Design review of an antibody Fv against a bacterial M48 family peptidase

Target, a bacterial M48 family peptidase (possibly one domain of it): MARRKRQRRTVYIGEQRWKITRARLRGIYGDCNYATRTIRLHGGLRGVDLLDTLIHELIHARWPDLSEDAVVEFSETLSAVLDAEGFRHAEDQEE

Starting Fv, numbered sequentially along each chain: VH: EVQLVESGGGVVQPGGSLRLSCAASGFTFYLAEMSWIRQAPGKGLEWVSGINGNGGTIYYRDSVKGRFTISRDNSRKTLYLQMNSLRAEDTAVYYCARANKFSMMIFVFAYWGQGTTVTVSS VL: DIVMTQTPLSLPVTPGEPASISCRSNQDLVLSNGNNGLEWYLQKPGQSPRLLIYKASNRRSGVPDRFSGSGAGTDFTLRISRVEAEDVGVYYCMQSFEIPPTFGQGTKVDIK

All structures and effects on binding described here were predicted by computation, and none was measured in an experiment.

The first variant combined heavy Y30→D in CDR-H1 with light S32→N in CDR-L1, and it ranked far worse than the starting design. Heavy Y30 had hydrogen-bonded to target D83, while light S32 had rested against target L25 and R26 and hydrogen-bonded with R40 and the R26 backbone. The variant could not be placed reliably on the target, so its contacts were unknown. An aspartate might have repelled target D83, and an asparagine might have crowded the target loop, but neither swap was isolated. The starting design remained the baseline.

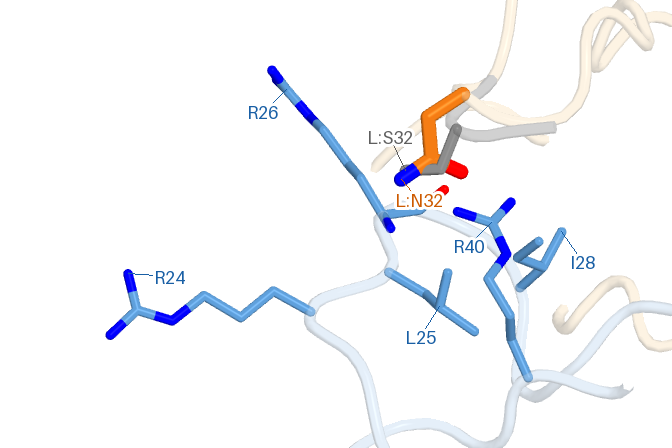
Light S32→N is shown with target L25, R26 and R40, with the old side chain gray, the new one orange and target residues blue. These views use one predicted model apiece and draw its polar contacts as dashes; the text counts only contacts that most of the models share.

Heavy Y30→K, made alone, was predicted to be deleterious. Lysine replaced the hydrogen bond to target D83 with a salt bridge, and light framework residue Y54 lost its packing against target E68. Pairing opposite charges was not enough, perhaps because a flexible lysine pays more to be held in place and stripped of water than a tyrosine does.

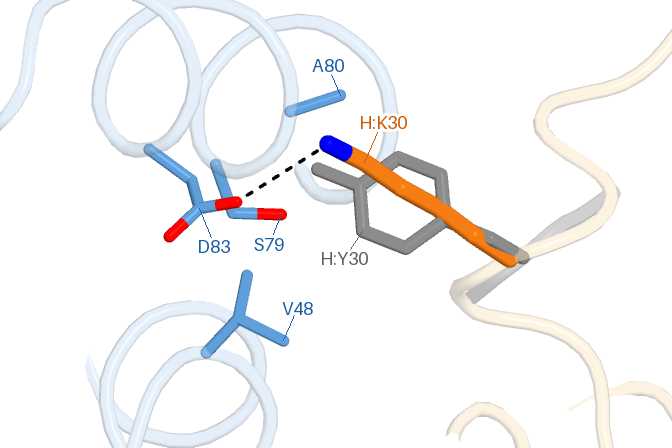
Heavy Y30→K is shown with target V48, S79, A80 and D83.

Light N33→F in CDR-L1 and light F97→Y in CDR-L3 were together predicted to be neutral. Light N33 had lain against target I28 and D31, whereas phenylalanine only grazed the target's own N33. Either ring at light 97 packed against target R26. Light L31 and S32 lost part of their hold on target L25 to G27, while heavy I106 gained a backbone hydrogen bond with G27. These shifts may have offset one another, and neither swap was kept.

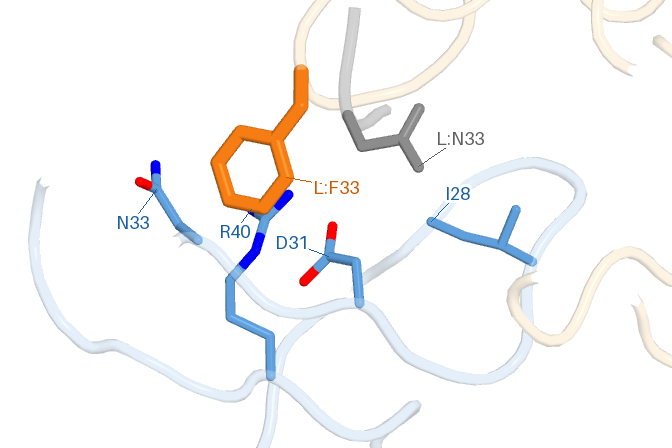
Light N33→F appears beside target I28, D31, N33 and R40.

With heavy I106→M in CDR-H3 and light F97→L, the modelled interaction got stronger. The partners stayed the same: methionine packed against target G27 and Y29 as isoleucine had, and leucine took over the contact with target R26. An unbranched methionine or a smaller leucine may have fitted this loop more comfortably, but the contacts did not reveal why the pair helped. Both swaps entered the baseline.

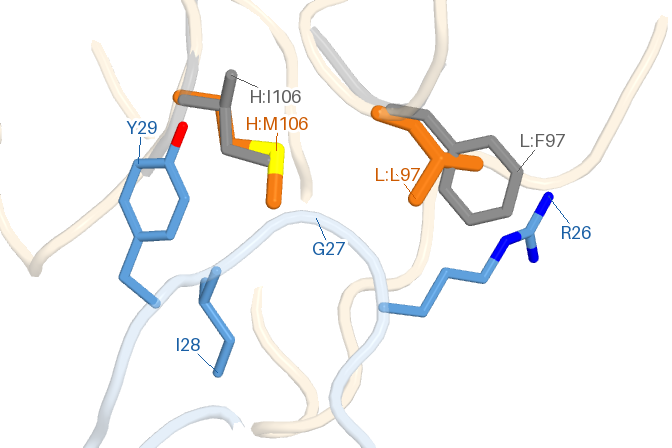
Heavy I106→M and light F97→L are shown with target R26, G27, I28 and Y29.

Heavy M104→G, in CDR-H3, ranked about the same as the new baseline. Glycine gave up the methionine's packing against target Y29, G30, T53 and H56 but preserved the backbone hydrogen bond with Y29. Meanwhile heavy K101 gained hydrogen bonds to target T53 and H56, and heavy M106 reached target I28. The neighbours apparently compensated for the missing side chain. The baseline retained methionine.

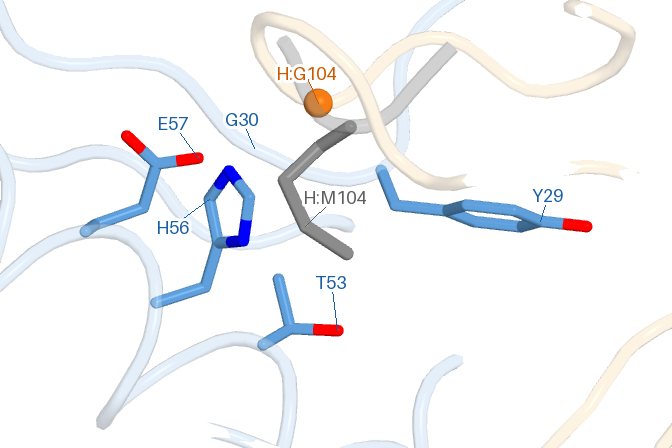
Heavy M104→G is shown with target Y29, G30, T53 and H56.

The next variant carried heavy Y111→F in CDR-H3 with light L31→A and S32→E in CDR-L1, a combination expected to hurt. Heavy 111 lost its faint contact with target D69. Light L31 had packed against target G27 and I28, but alanine merely brushed R26 and I28. Glutamate at light 32 still lay against target L25 and R26, yet it lost the I28 contact and the hydrogen bonds to R26 and R40. A loosened CDR-L1 was a plausible cause, although no single swap could be blamed, and all were dropped.

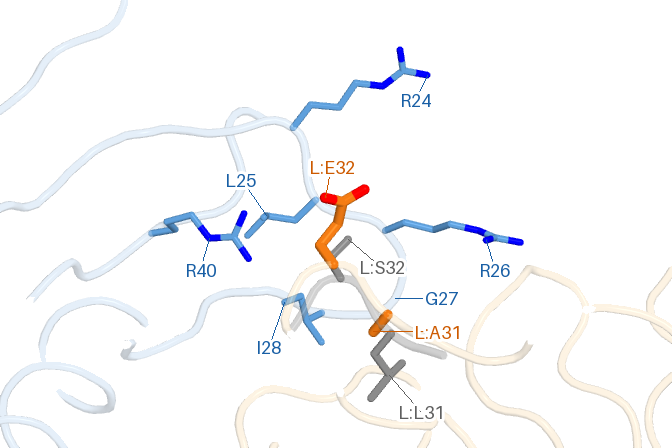
Light S32→E and L31→A appear with target R24 through I28 and R40.

Pairing heavy Y30→I with light L31→D made the modelled interaction weaker. In the baseline, heavy Y30 packed against target V48 and hydrogen-bonded to D83; isoleucine, shorter and without a hydroxyl, found no lasting partner. Aspartate at light 31 kept contact with target I28 but left G27, and it placed a charge beside a nonpolar side chain. Light V30 gained a backbone hydrogen bond to target R26, but heavy S103 lost its side-chain bond to target E68 and light N33 came away from target I28. Either swap could have been costly, and neither was retained.

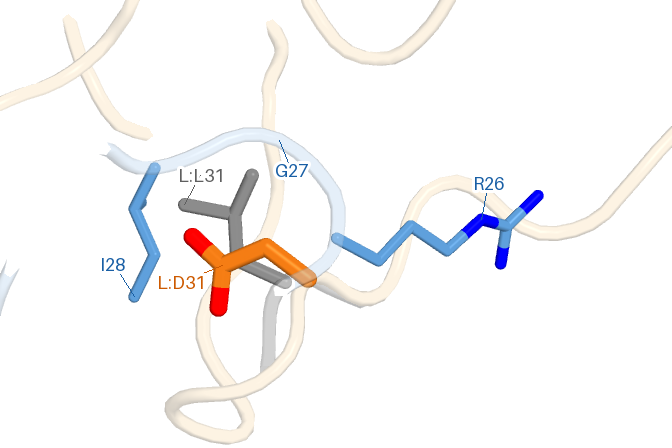
Light L31→D is shown with target R26, G27 and I28.

Light S61→N, in CDR-L2, was predicted to be neutral. Serine had only skimmed target D69, and asparagine did little more with S67 and D69. Exchanging small polar residues at the rim seemed to matter little, and the baseline stood.

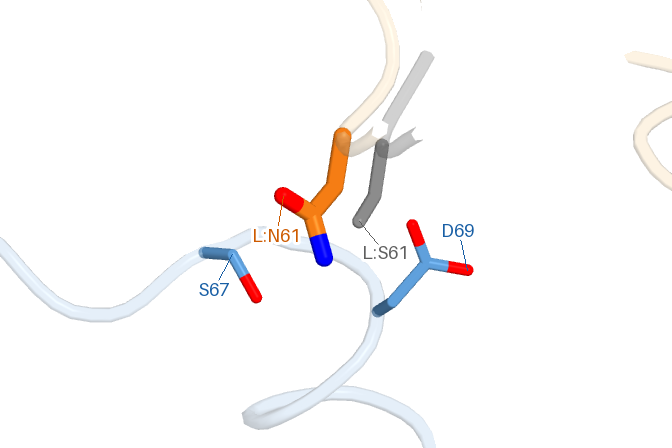
Light S61→N appears beside target S67 and D69.

Heavy N100→A, in CDR-H3, was predicted to be beneficial. Asparagine had made only glancing contact with target V72, alanine had no consistent partner, and heavy K101 lost its packing against target Y29. The contacts therefore did not explain the gain. Possibly the swap removed a poorly satisfied polar group or eased the loop's conformation. Alanine was carried forward.

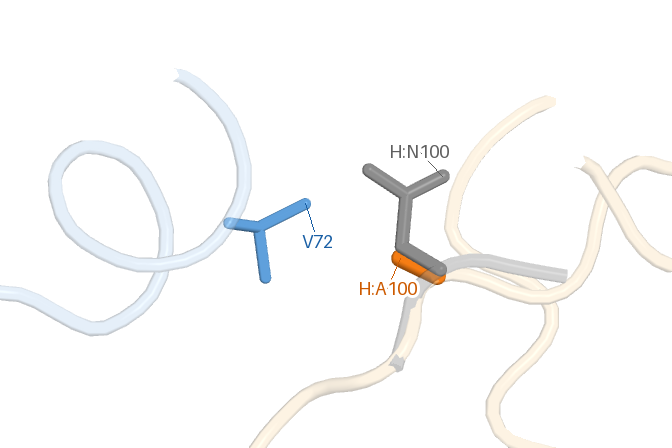
Heavy N100→A is shown with target V72.

Heavy E33→Y in CDR-H1, together with light N33→E, left the modelled interaction about as strong as before. Tyrosine kept the packing against target Y29 and added D49, but lost the glutamate's hydrogen bond to Y29. Glutamate at light 33 abandoned target I28 and D31, perhaps repelled by the aspartate. Light L97 gained a backbone hydrogen bond with target G27, while heavy F102 left target V72 and light S32 lost target L25 and its backbone pairing with R26. Gains and losses seemed to balance, and the swaps were set aside.

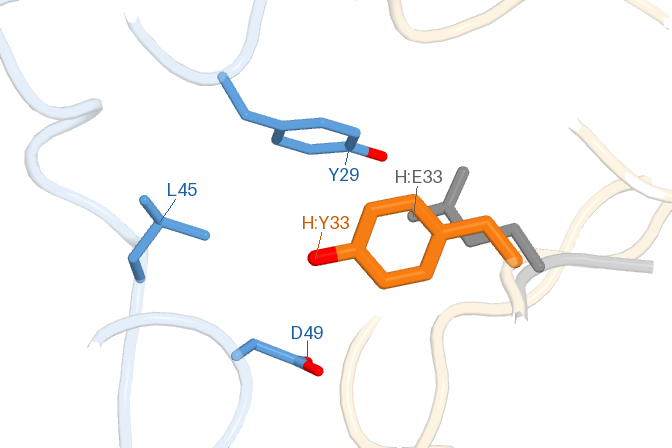
Heavy E33→Y is shown with target Y29, L45 and D49.

Heavy M104→G came up again, now alongside heavy A100, and ranked level with the baseline. As before, the side-chain packing disappeared and the backbone bond with target Y29 survived. Heavy K101 again picked up hydrogen bonds to target T53 and H56, and it also regained its packing against Y29. The repeat suggested that this side chain was dispensable, but the swap was not adopted here.

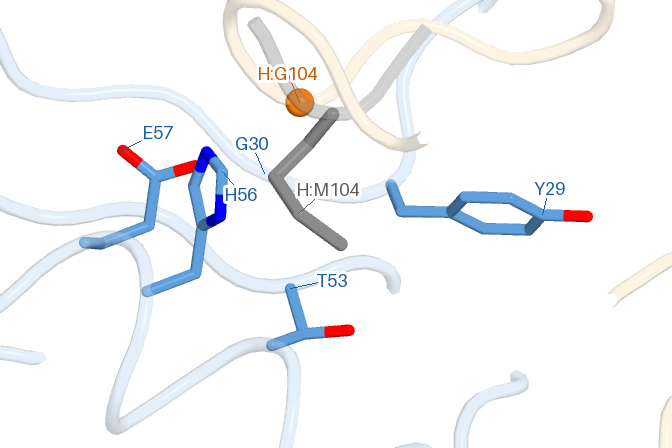
Heavy M104→G appears with target Y29, G30, T53, H56 and E57.

Heavy I58→T, in CDR-H2, was expected to make no real difference. Neither residue engaged the target consistently, which probably explained why a more polar side chain was tolerated. Isoleucine stayed.

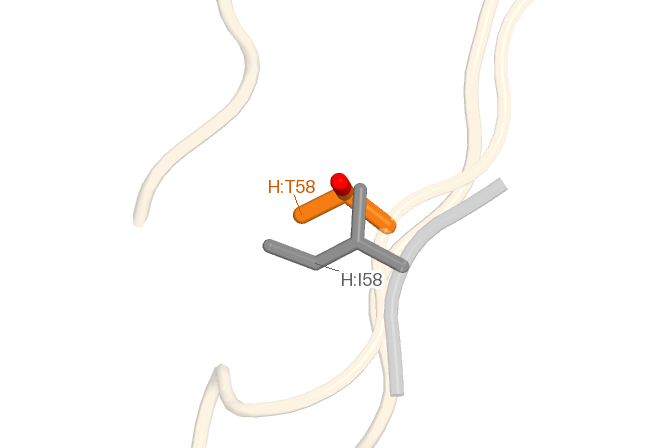
Heavy I58→T is shown, with no target residue near enough to draw.

A variant with light S32→G, light R60→K in CDR-L2 and the reversion light L97→F ranked worse. Glycine kept the backbone hydrogen bond to target R40 but lost the serine's bonds to R26 and its packing against L25 and I28. Lysine did not reproduce the arginine's salt bridge with target D69, and light L31 slipped off target I28. Phenylalanine packed against target R26, which leucine only grazed in this baseline. The lost polar contacts may have outweighed that packing, though the swaps were not separated. None was kept.

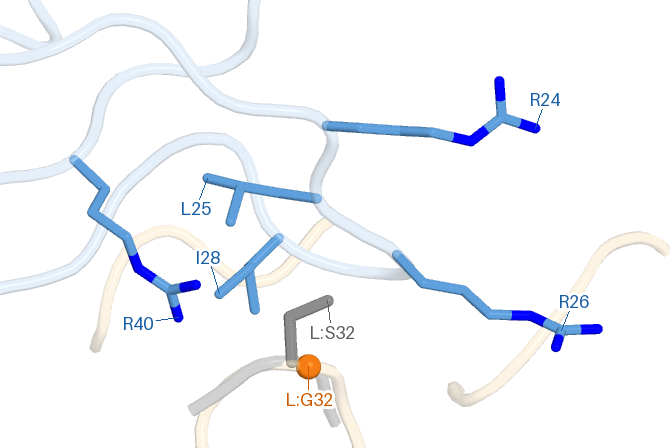
Light S32→G is shown with target L25, R26, I28 and R40.

Heavy S103→G, M104→G and M105→G, consecutive swaps in CDR-H3, were together expected to help. Heavy 103 lost its side-chain hydrogen bond to target E68 but kept the backbone one. Heavy 104 shed its packing while staying bonded to the target Y29 backbone, and heavy 105 remained in only slight contact around target G27 and I28. Elsewhere, heavy T28, A100 and K101 gained packing against target E76, V72 and Y29 respectively, while light S32 lost target I28. A slimmer, more flexible loop may have let the heavy chain settle closer. Since heavy M104→G alone had been neutral, the gain presumably needed at least one of the other swaps. All three joined the baseline.

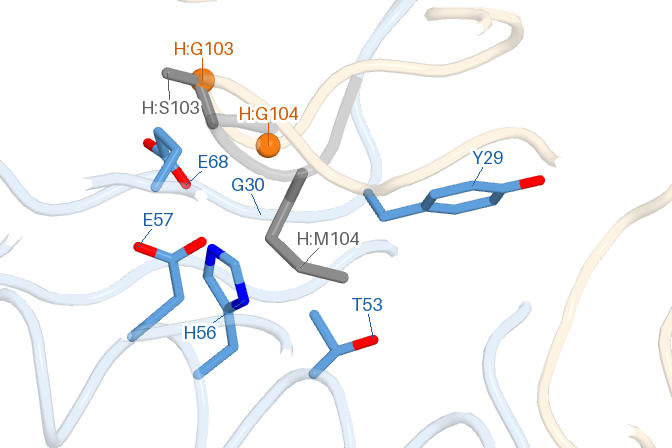
Heavy M104→G and S103→G appear with target Y29, G30, T53, H56 and E68.

Heavy F102→M in CDR-H3, with light N33→G and R60→K, was predicted to be deleterious. The phenylalanine had covered target E68, D69 and V72, whereas methionine reached only E68. Glycine at light 33 traded packing against target I28 and D31 for marginal contact with D31 and R40. This time lysine preserved the salt bridge with target D69. Light S32 regained target I28 and light S61 hydrogen-bonded to target D69, but heavy T28, A100 and Y111 lost their contacts with target E76, V72 and D69. The ring may have been helping to seat the heavy chain on this helix, although its role was not isolated. The baseline was unchanged.

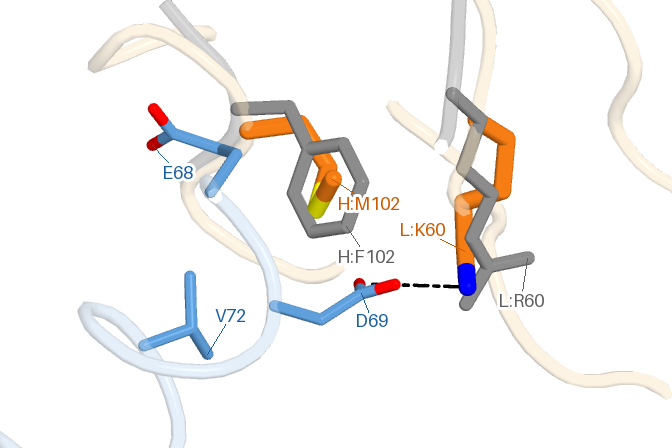
Heavy F102→M and light R60→K are shown with target E68, D69 and V72.

The best design overall carried heavy N100→A, S103→G, M104→G, M105→G and I106→M, plus light F97→L. It ranked far better than the start, and its interface was predicted with confidence.

Final Fv: VH: EVQLVESGGGVVQPGGSLRLSCAASGFTFYLAEMSWIRQAPGKGLEWVSGINGNGGTIYYRDSVKGRFTISRDNSRKTLYLQMNSLRAEDTAVYYCARAAKFGGGMFVFAYWGQGTTVTVSS VL: DIVMTQTPLSLPVTPGEPASISCRSNQDLVLSNGNNGLEWYLQKPGQSPRLLIYKASNRRSGVPDRFSGSGAGTDFTLRISRVEAEDVGVYYCMQSLEIPPTFGQGTKVDIK

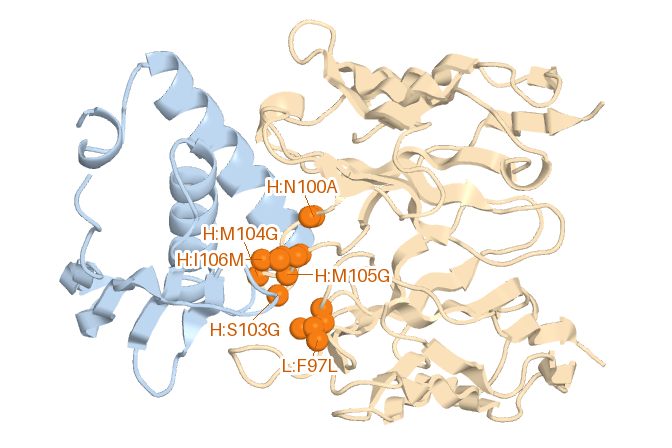
The whole final complex is shown with the target pale blue, the binder pale orange and the side chains that differ from the start as orange spheres.

Against the target's acidic helices, the predictions favored a mixture of aromatic and basic side chains. Heavy Y30 spanned target V48 and D83, heavy L31 packed against target V48 and E76, and heavy F102 covered target E68, D69 and V72. Heavy R98, heavy K101 and light R60 formed salt bridges with target E76, D52 and D69 respectively, though heavy L31, R98 and K101 were never varied. Elsewhere in CDR-H3, small residues were favored: alanine at heavy 100 and glycines at 103 to 105, where the backbone supplied the hydrogen bonds to target E68 and Y29.

Along the target loop from L25 to Y29, the favored design used nonpolar, nonaromatic side chains at heavy 106, light 31 and light 97, with a small hydrogen-bonding serine at light 32. Light E98 added a salt bridge to target R26. The predictions argued against replacing heavy Y30, even with a complementary charge. Every variant that altered light L31, light S32, light R60 or heavy F102 also ranked worse, so those residues appeared worth preserving, although that evidence came only from combined swaps.